The site on this VWA-like domain-containing protein from Bacillales poses a problem of mixed chemistry. Its loops carry lysines, an arginine and aspartates alongside nonpolar leucines and prolines. A binder has to cover the nonpolar surface while giving partners to the charged and polar groups that it takes away from water.

Target sequence: MRWQRALLALLKERKDQSIALAIDTSNRPSRPVLIQNIIKLFEKLRPDTLLVQADFKIRDVSPVGIATLKYFKHGKSSYTEVLEWAAAQKIDTLFYITDVTGYFYEELEVNYEVFWLVPDDYMPRVPFGKLIRVA

Starting design, a 119-residue nanobody: QVQLQESGGGLVQAGGSLRLSCAASERISSFTSMGWYRQAPGKEREFVATIYSRGNTVYADSVKGRFTISRDNAKNTVYLQMNSLKPEDTAVYYCAAYLYRDDEYYTYWGQGTQVTVSS

Computed backbone of the complex, before any changes:
């Protein structure tokens, strides 16, 4: 699939970087198998990836191969805590699985790479970073 | 095959310090990252700290400010300095190394070293 080749290339280009993969768990995913396949790809290609589960706050930070996904149903999401966490941890590149309907804090400065992994067929606008459609 | 050997574990009183070492059989400068994980009885293995080849570090919130990961490339060794130890830090501590080679990523684990923090 084209998104798999894109992620492979991005991860190979960043083989010396710290990588985190965030997932928006505010709602159950409409495509849970797709989400699992994305996670398995990171596990295979970068097993040192930190998986961050968050709705409006961080719920878990675990290695990508260890974590069990726990979804909520409330739909309230904010990217602020994950983005601040990544800055504080000096993460070089953050991948974020989300439909990009969560809250963006206007004054947040993001001085590292962000790739938004959108598991749907539409192309939302993002205020920073680069969008990859993974559907 | 990469081999990792942890050492430096033991029994320490709460508030005390320990330094764990992880010696690698290959040059650690070749690894994408090295890290420390821990597992207490009846719990899942949890992330503690990682150091990447560029020198940047990432810590679990539960240890930030108390633990410091570092490395000595000449000795092929990664360290975990653990200060202000708490009974909740009691666990087997594992070293892990991640290597990118021949278009593949490999993960290697040590055998673990026990840390016991008494109150």
């Amino acid at each position: 699939m084209r998104w798999q080749r894109a992620l492979l290339a991005l991860l190979k280009e960043r083989k010396d970087q710290s990588i985190a993969l965030a997932i928006d768990t505010s709602n159950r995913p409409s495509r849970p198998v797709l989400i699992q396949n994305i996670i398995k790809l990171f596990e295979k290609l970068r097993p040192d990836t930190l998986l961050v589960q968050a709705d409006f706050k961080i719920r878990d930070v675990s290695p990508v191969g260890i974590a069990t996904l726990k979804y909520f149903k409330h739909g309230k999401s904010s990217y602020t805590e994950v983005l601040e966490w990544a800055a504080a941890q000096k993460i070089d590149t953050l991948f974020y699985i989300t439909d990009v309907t969560g809250y963006f804090y206007e004054e947040l400065e993001v001085n590292y790479e962000v790739f938004w992994l959108v598991p749907d067929d539409y192309m939302p606008r993002v205020p920073f970073g680069k969008l990859i459609r993974v559907a | 095959q990469v081999q990792l050997q942890e050492s430096g574990g033991g029994l320490v009183q709460a508030g005390g310090s320990l330094r764990l070492s992880c010696a690698a059989s290959e040059r650690i400068s070749s690894f994408t990252s090295m890290g420390w994980y821990r597992q207490a009885p009846g719990k899942e293995r949890e992330f503690v700290a990682t150091i990447y080849s560029r020198g940047n570090t990432v810590y679990a919130d539960s240890v930030k400010g108390r633990f410091t990961i570092s490395r000595d490339n000449a000795k092929n060794t990664v360290y975990l300095q653990m200060n202000s130890l708490k009974p909740e830090d009691t666990a087997v501590y594992y070293c892990a190394a991640y290597l990118y080679r021949d278009d593949e990523y490999y993960t290697y684990w040590g055998q673990g070293t026990q840390v016991t923090v008494s109150s």

Every structure and binding outcome here is computed rather than measured. Numbering is sequential along each chain and follows no antibody scheme.

In the starting model, the binder's CDR3 lies against target Lys12, Lys15 and the Leu45 to Asp48 stretch, while CDR1 hydrogen-bonds to target Lys15 and Asp48. CDR2 reaches target Ser18, Leu50 and the region from Gln89 to Asp92, and framework aromatics cover target Pro63. This design serves as the first lead.

## Mutant 1: Y98R/D103W

The result for Y98R/D103W is that it is predicted to bind far worse than the current lead. In the lead, binder Tyr98 rests on target Pro47 and Asp48, and binder Asp103 forms a salt bridge with target Lys12. The mutant gives up both the tyrosine ring and the acid, and cannot be placed reliably on the target. Either substitution could be responsible.

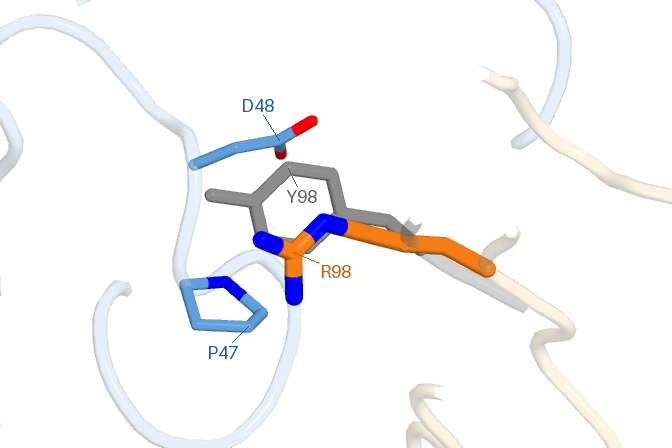
Y98R beside target Pro47 and Asp48, with the old side chain in gray, the new one in orange and target residues in blue. Dashes in these pictures mark polar contacts in a single prediction; the description keeps to bonds found in a majority of the models.

## Mutant 2: Y105E

Against the current lead, Y105E loses heavily on predicted affinity. Binder Tyr105 lies across target Leu45, Arg46 and Pro47, whereas the glutamate mutant has no dependable binding geometry. A carboxylate is costly to bury and offers little packing surface, which probably outweighs any attraction to the nearby basic residues.

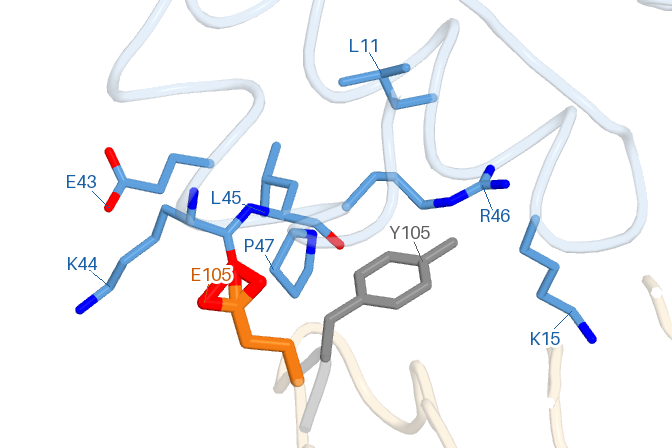
Y105E among target residues including Lys15, Leu45, Arg46 and Pro47.

## Mutant 3: Y100D

The Y100D interface is expected to be much worse than that of the current lead. Binder Tyr100 leans against target Lys15. Aspartate could in principle pair with that lysine, but no trustworthy complex emerges, suggesting that a ring against the lysine's hydrocarbon stem is worth more here than a short acid.

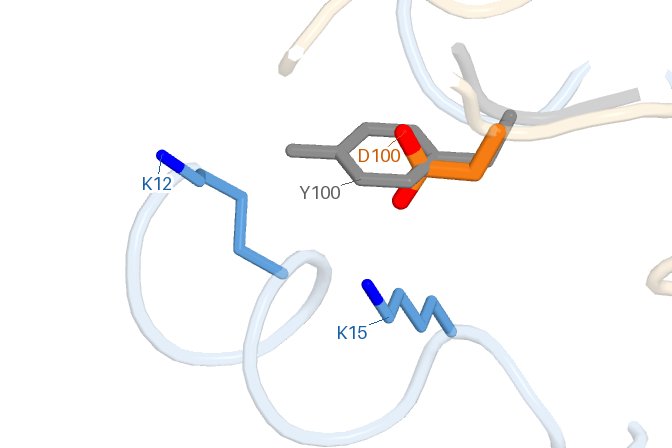
Y100D with target Lys12 and Lys15.

## Mutant 4: V58H

Compared with the current lead, V58H ranks lower for predicted binding. Binder Val58 sits against target Leu50 and Gln89. With histidine the binder's placement is uncertain, perhaps because a larger, more polar ring fits poorly beside the leucine.

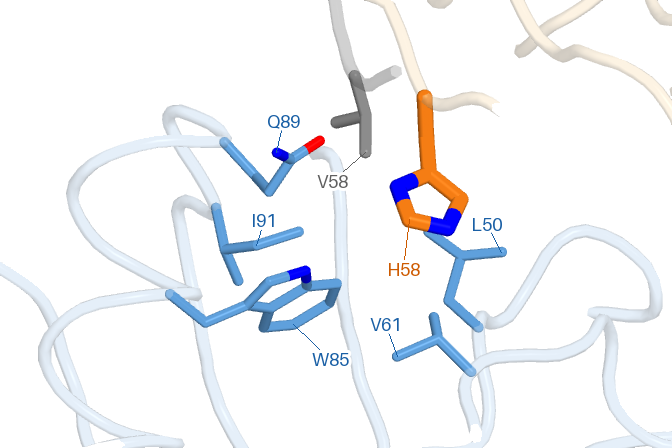
V58H with target residues including Leu50, Trp85 and Gln89.

## Mutant 5: Y52T/Y98W

What Y52T/Y98W does to modelled binding is reduce it sharply. In the current lead, binder Tyr52 contacts target Ser18, and binder Tyr98 covers target Pro47 and Asp48. One ring is removed and the other enlarged, and without a reliable complex or separate substitutions the cost cannot be divided between them.

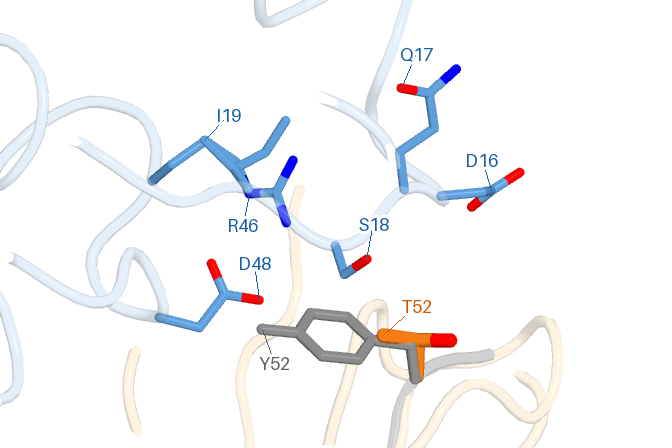
Y52T, laid onto the earlier design's pose, near target Asp16, Ser18 and Asp48.

## Mutant 6: V58N/Y98F

With V58N/Y98F, predicted binding worsens greatly. Binder position 58 gains a polar amide where valine meets target Leu50, and position 98 loses its hydroxyl beside target Pro47 and Asp48. The mutant's contacts are too uncertain to read. The result fits a preference for a nonpolar residue at 58, although the missing hydroxyl may also matter.

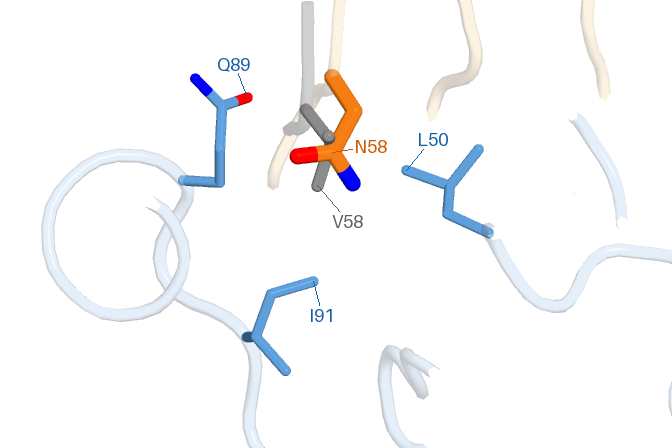
V58N with target Leu50, Gln89 and Ile91.

## Mutant 7: Y52I

The verdict on Y52I is that it is predicted to bind far worse than the current lead. Binder Tyr52 lies against target Ser18, and isoleucine leaves the binder without a well-defined position on the target. Hydrophobicity alone appears insufficient, and the flat shape of the ring may be what matters.

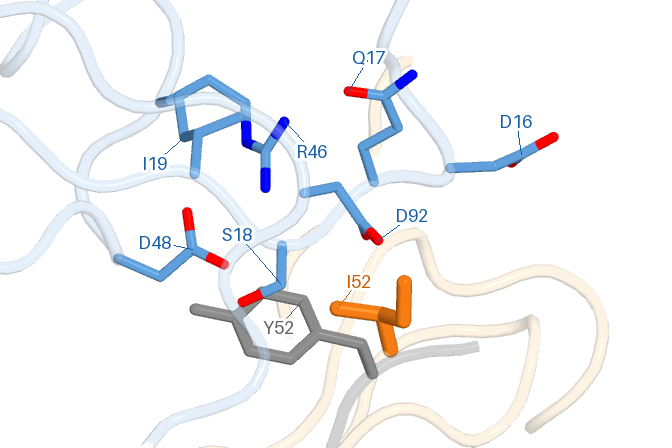
Y52I among target residues including Ser18, Asp48 and Asp92.

## Mutant 8: S53R

Against the current lead, S53R roughly ties on predicted affinity and is not kept. Binder Ser53 only grazes target Asp16, while arginine reaches it to form a salt bridge. However, the hydrogen bond from binder Thr32 to the backbone of target Lys15 disappears, so gain and loss may cancel.

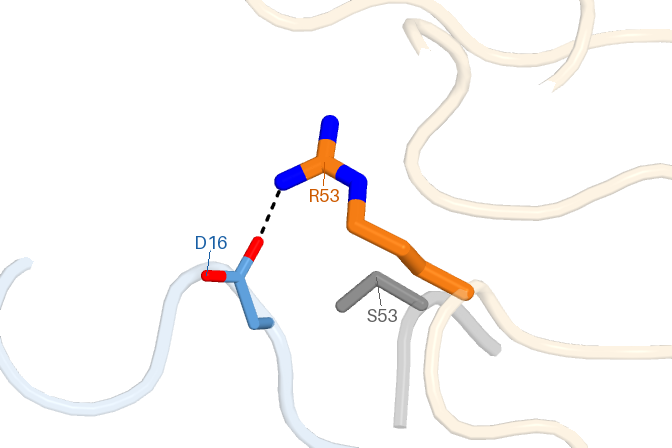
S53R with target Asp16.

## Mutant 9: Y105M/T107F

The Y105M/T107F interface is expected to be worse than that of the current lead. Binder Met105 keeps the tyrosine's contacts with target Leu45, Arg46 and Pro47. Binder Thr107 brushes target Pro47, but Phe107 finds no consistent partner. Although binder Tyr100 gains contact with target Lys12, a flexible methionine may cover its patch less well than a ring. The phenylalanine could also contribute to the decline.

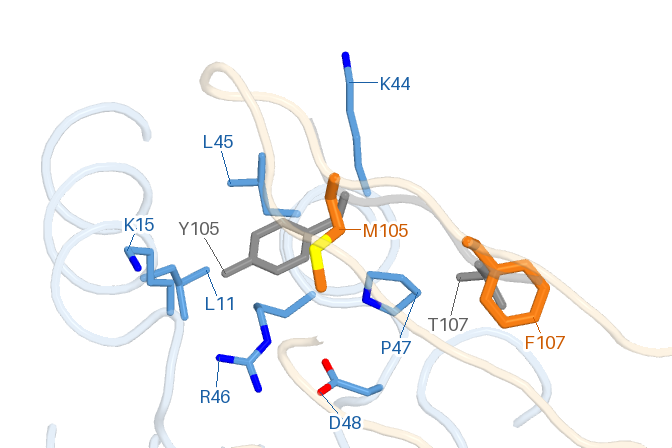
Y105M/T107F with target residues including Leu45, Arg46 and Pro47.

## Mutant 10: R54Y/Y105I

Set beside the current lead, R54Y/Y105I ranks far lower for computed binding. It removes the charge that binder Arg54 pairs with target Asp92, along with the ring that binder Tyr105 lays over target Leu45 to Pro47. No credible bound arrangement is found, and either loss could account for that.

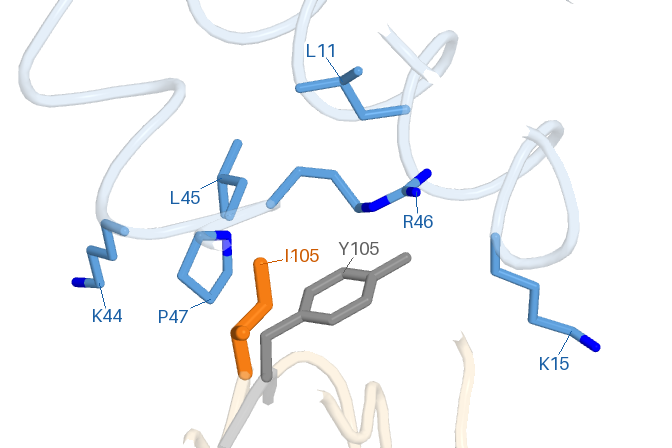
Y105I, laid onto the earlier design's pose, near target Leu45, Arg46 and Pro47.

## Mutant 11: R54N

R54N does essentially nothing to predicted binding, so the starting design remains the current lead. Binder Asn54 replaces the salt bridge to target Asp92 with a hydrogen bond, and also contacts target Asp16, bonding backbone to backbone. Elsewhere, binder Ser53 settles against target Asp16, binder Asn56 hydrogen-bonds to target Asp92, and binder Tyr100 meets target Lys12. These additions plausibly make up for the lost charge pair.

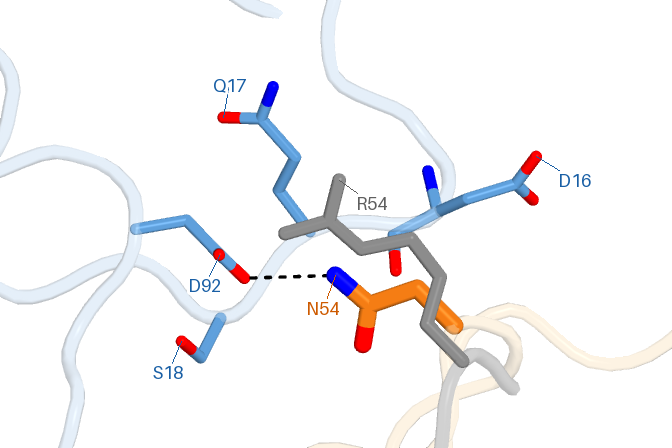
R54N with target Asp16, Gln17, Ser18 and Asp92.

## Mutant 12: Y105W

With Y105W, predicted binding improves, and this mutant becomes the current lead. Binder Trp105 retains the packing against target Leu45, Arg46 and Pro47 and adds a hydrogen bond to the Leu45 backbone. Indole combines a broad face with an NH donor, which seems to suit a patch offering both nonpolar surface and a backbone carbonyl.

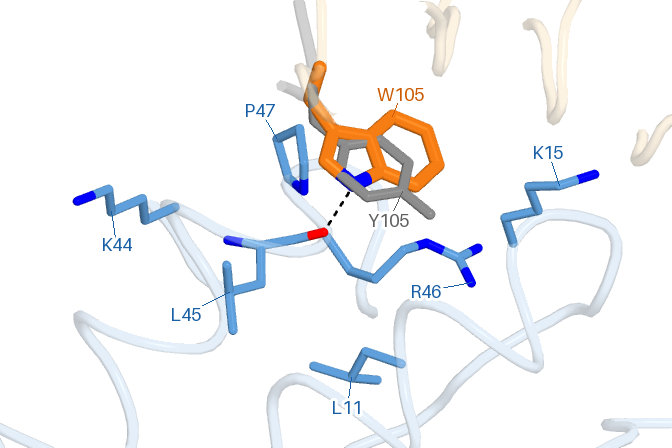
Y105W with target residues including Lys15, Leu45, Arg46 and Pro47.

## Mutant 13: Y52F/R54K

The result for Y52F/R54K is that it is predicted to bind better, and both substitutions join Trp105 in the current lead. Binder Phe52 keeps the contact with target Ser18 and now reaches target Leu50, while binder Lys54 preserves the salt bridge to target Asp92. Binder Phe47 also picks up target Ser62. Shedding the hydroxyl may let the ring settle toward the leucine, but neither substitution is tested alone.

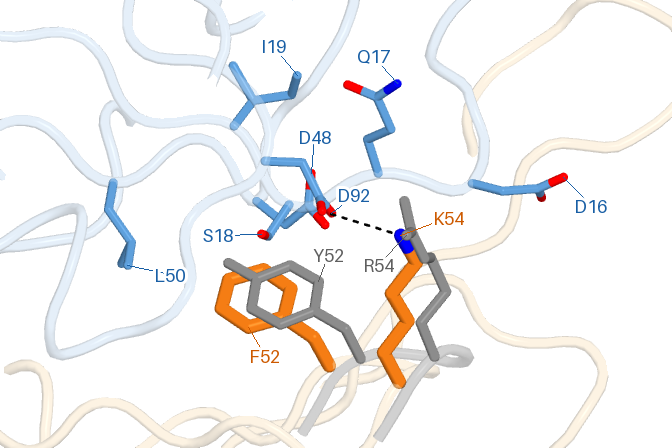
Y52F/R54K with target residues including Ser18, Leu50 and Asp92.

## Mutant 14: Y98V/W105V

Against the current lead, Y98V/W105V loses by a wide margin on predicted affinity. Binder Val98 still touches target Pro47 and Asp48. Binder Val105 keeps target Leu45 and Pro47, but lacks the tryptophan's backbone hydrogen bond and its reach to target Lys15 and Arg46. Binder Tyr37, Phe47 and Phe52 also lose target Ile66, Ser62 and Leu50, respectively. Shrinking both aromatics together seems to loosen the interface well beyond CDR3.

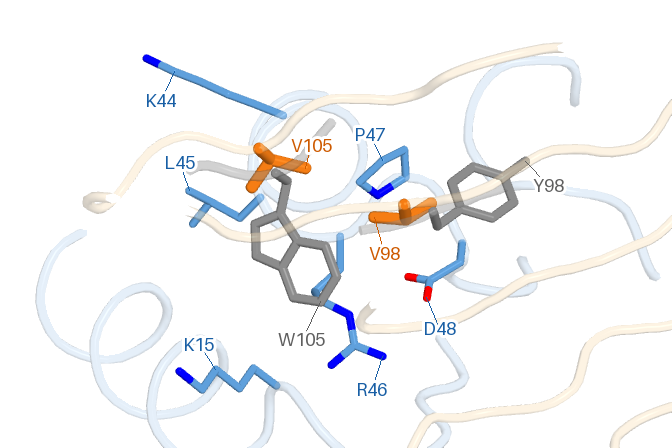
Y98V/W105V with target residues including Lys15, Leu45, Pro47 and Asp48.

## Mutant 15: T32Q/F52I

The T32Q/F52I interface is expected to be far worse than that of the current lead. Binder Gln32 loses the threonine's hydrogen bond to the target Lys15 backbone and only skims Lys15 and Asp16. Binder Ile52 keeps target Ser18 but no longer reaches Leu50. Either loss may be costly, and a new contact between binder Trp105 and target Asp48 does not make up the difference.

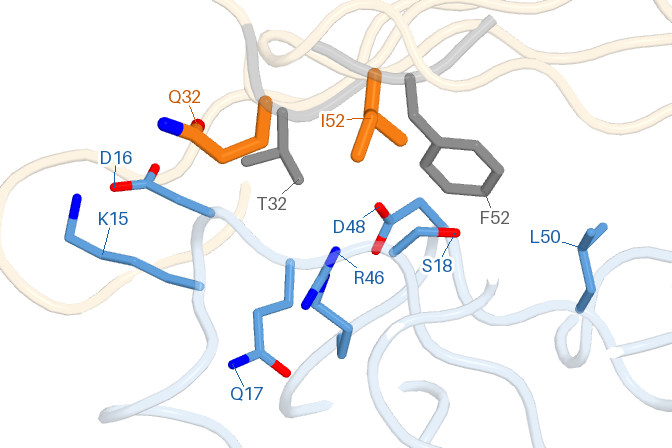
T32Q/F52I with target residues including Lys15, Asp16, Ser18 and Leu50.

## Mutant 16: N56Y

Benchmarked against the current lead, N56Y ranks much lower for predicted binding. Binder Asn56 hydrogen-bonds to the backbone of target Gln89 and Lys90 and nestles against Lys90. The tyrosine mutant has no convincing bound position, probably because a long, bulky side chain cannot reproduce the small amide's close bonds.

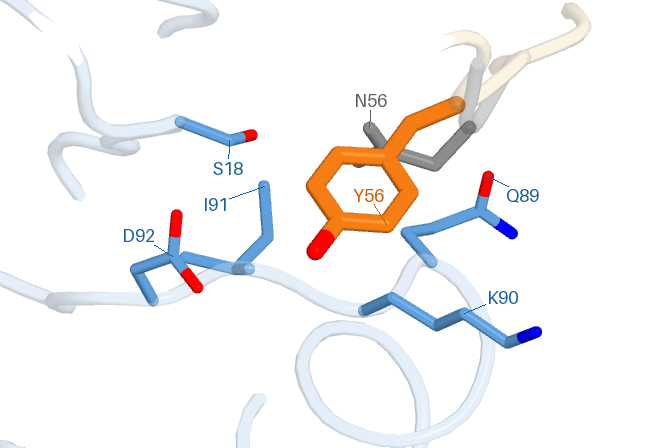
N56Y with target residues including Ser18, Gln89 and Lys90.

## Mutant 17: F52L

What F52L does to modelled binding is weaken it greatly. Binder Phe52 spans target Ser18 and Leu50, whereas leucine makes no lasting contact. Binder Ser33 loses its hydrogen bond to target Asp48, and binder Asn56 its bond to the target Lys90 backbone, although binder Thr32 and Trp105 gain contacts with Asp48. As with isoleucine, an aliphatic chain is a poor stand-in for the ring, which may help hold neighbouring polar groups in register.

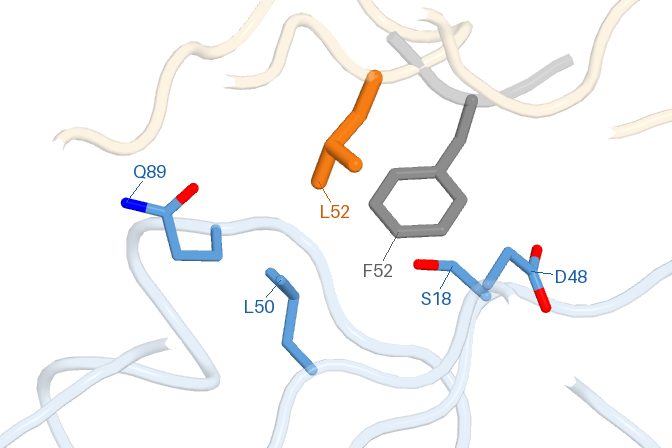
F52L with target Ser18, Asp48, Leu50 and Gln89.

## Mutant 18: S53K

With S53K, predicted binding improves, and the substitution is carried into the current lead. Where binder Ser53 hardly reaches target Asp16, lysine lies against it and forms a salt bridge. The hydrogen bond from binder Thr32 to target Lys15 survives, unlike in S53R. That may explain why lysine helps where arginine only ties, though the two are tested on different leads.

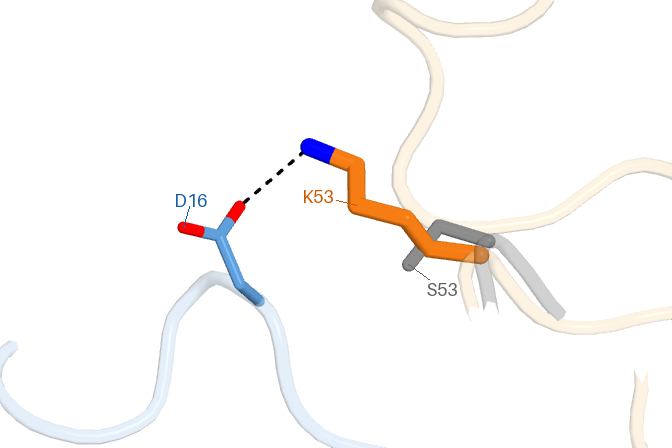
S53K with target Asp16.

## What the predictions favor

The best design overall is Y52F/S53K/R54K/Y105W. It is predicted to bind far better than the starting nanobody, and its interface is modelled with confidence.

Final sequence: QVQLQESGGGLVQAGGSLRLSCAASERISSFTSMGWYRQAPGKEREFVATIFKKGNTVYADSVKGRFTISRDNAKNTVYLQMNSLKPEDTAVYYCAAYLYRDDEWYTYWGQGTQVTVSS

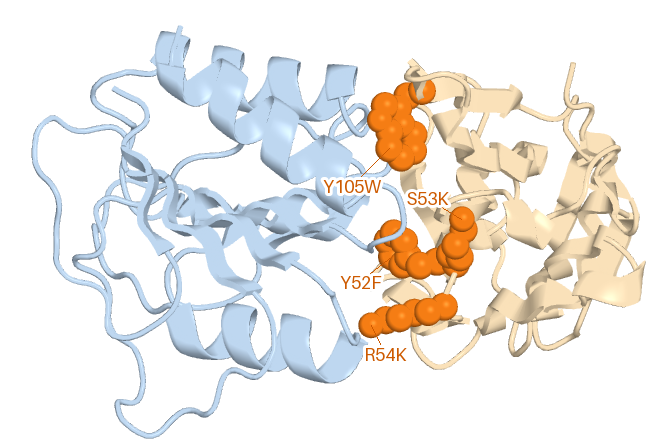
The whole final complex, with the target in pale blue, the binder in pale orange and the side chains that differ from the start as orange spheres.

The predictions favor aromatic rings at binder positions 105 and 52. Tryptophan at 105 covers target Lys15 and Leu45 to Pro47 while bonding to the backbone, and phenylalanine at 52 spans target Ser18 and Leu50. Lysines at binder positions 53 and 54 pair with target Asp16 and Asp92, although asparagine at 54 does about as well as the original arginine.

They also favor keeping binder Tyr100 against target Lys15, the small amide of binder Asn56 at the backbone of target Gln89 and Lys90, and a compact nonpolar residue at binder position 58 beside target Leu50. Binder Thr32, Tyr98 and Asp103 look worth retaining, but they are only ever changed alongside another residue. Binder Ser33, Tyr37 and Phe47 complete the interface and remain untested.

The changes to avoid, on these predictions, are aliphatic replacements for the interface rings, acids at binder positions 100 or 105 despite the basic target residues nearby, and bulky rings at 56 or 58.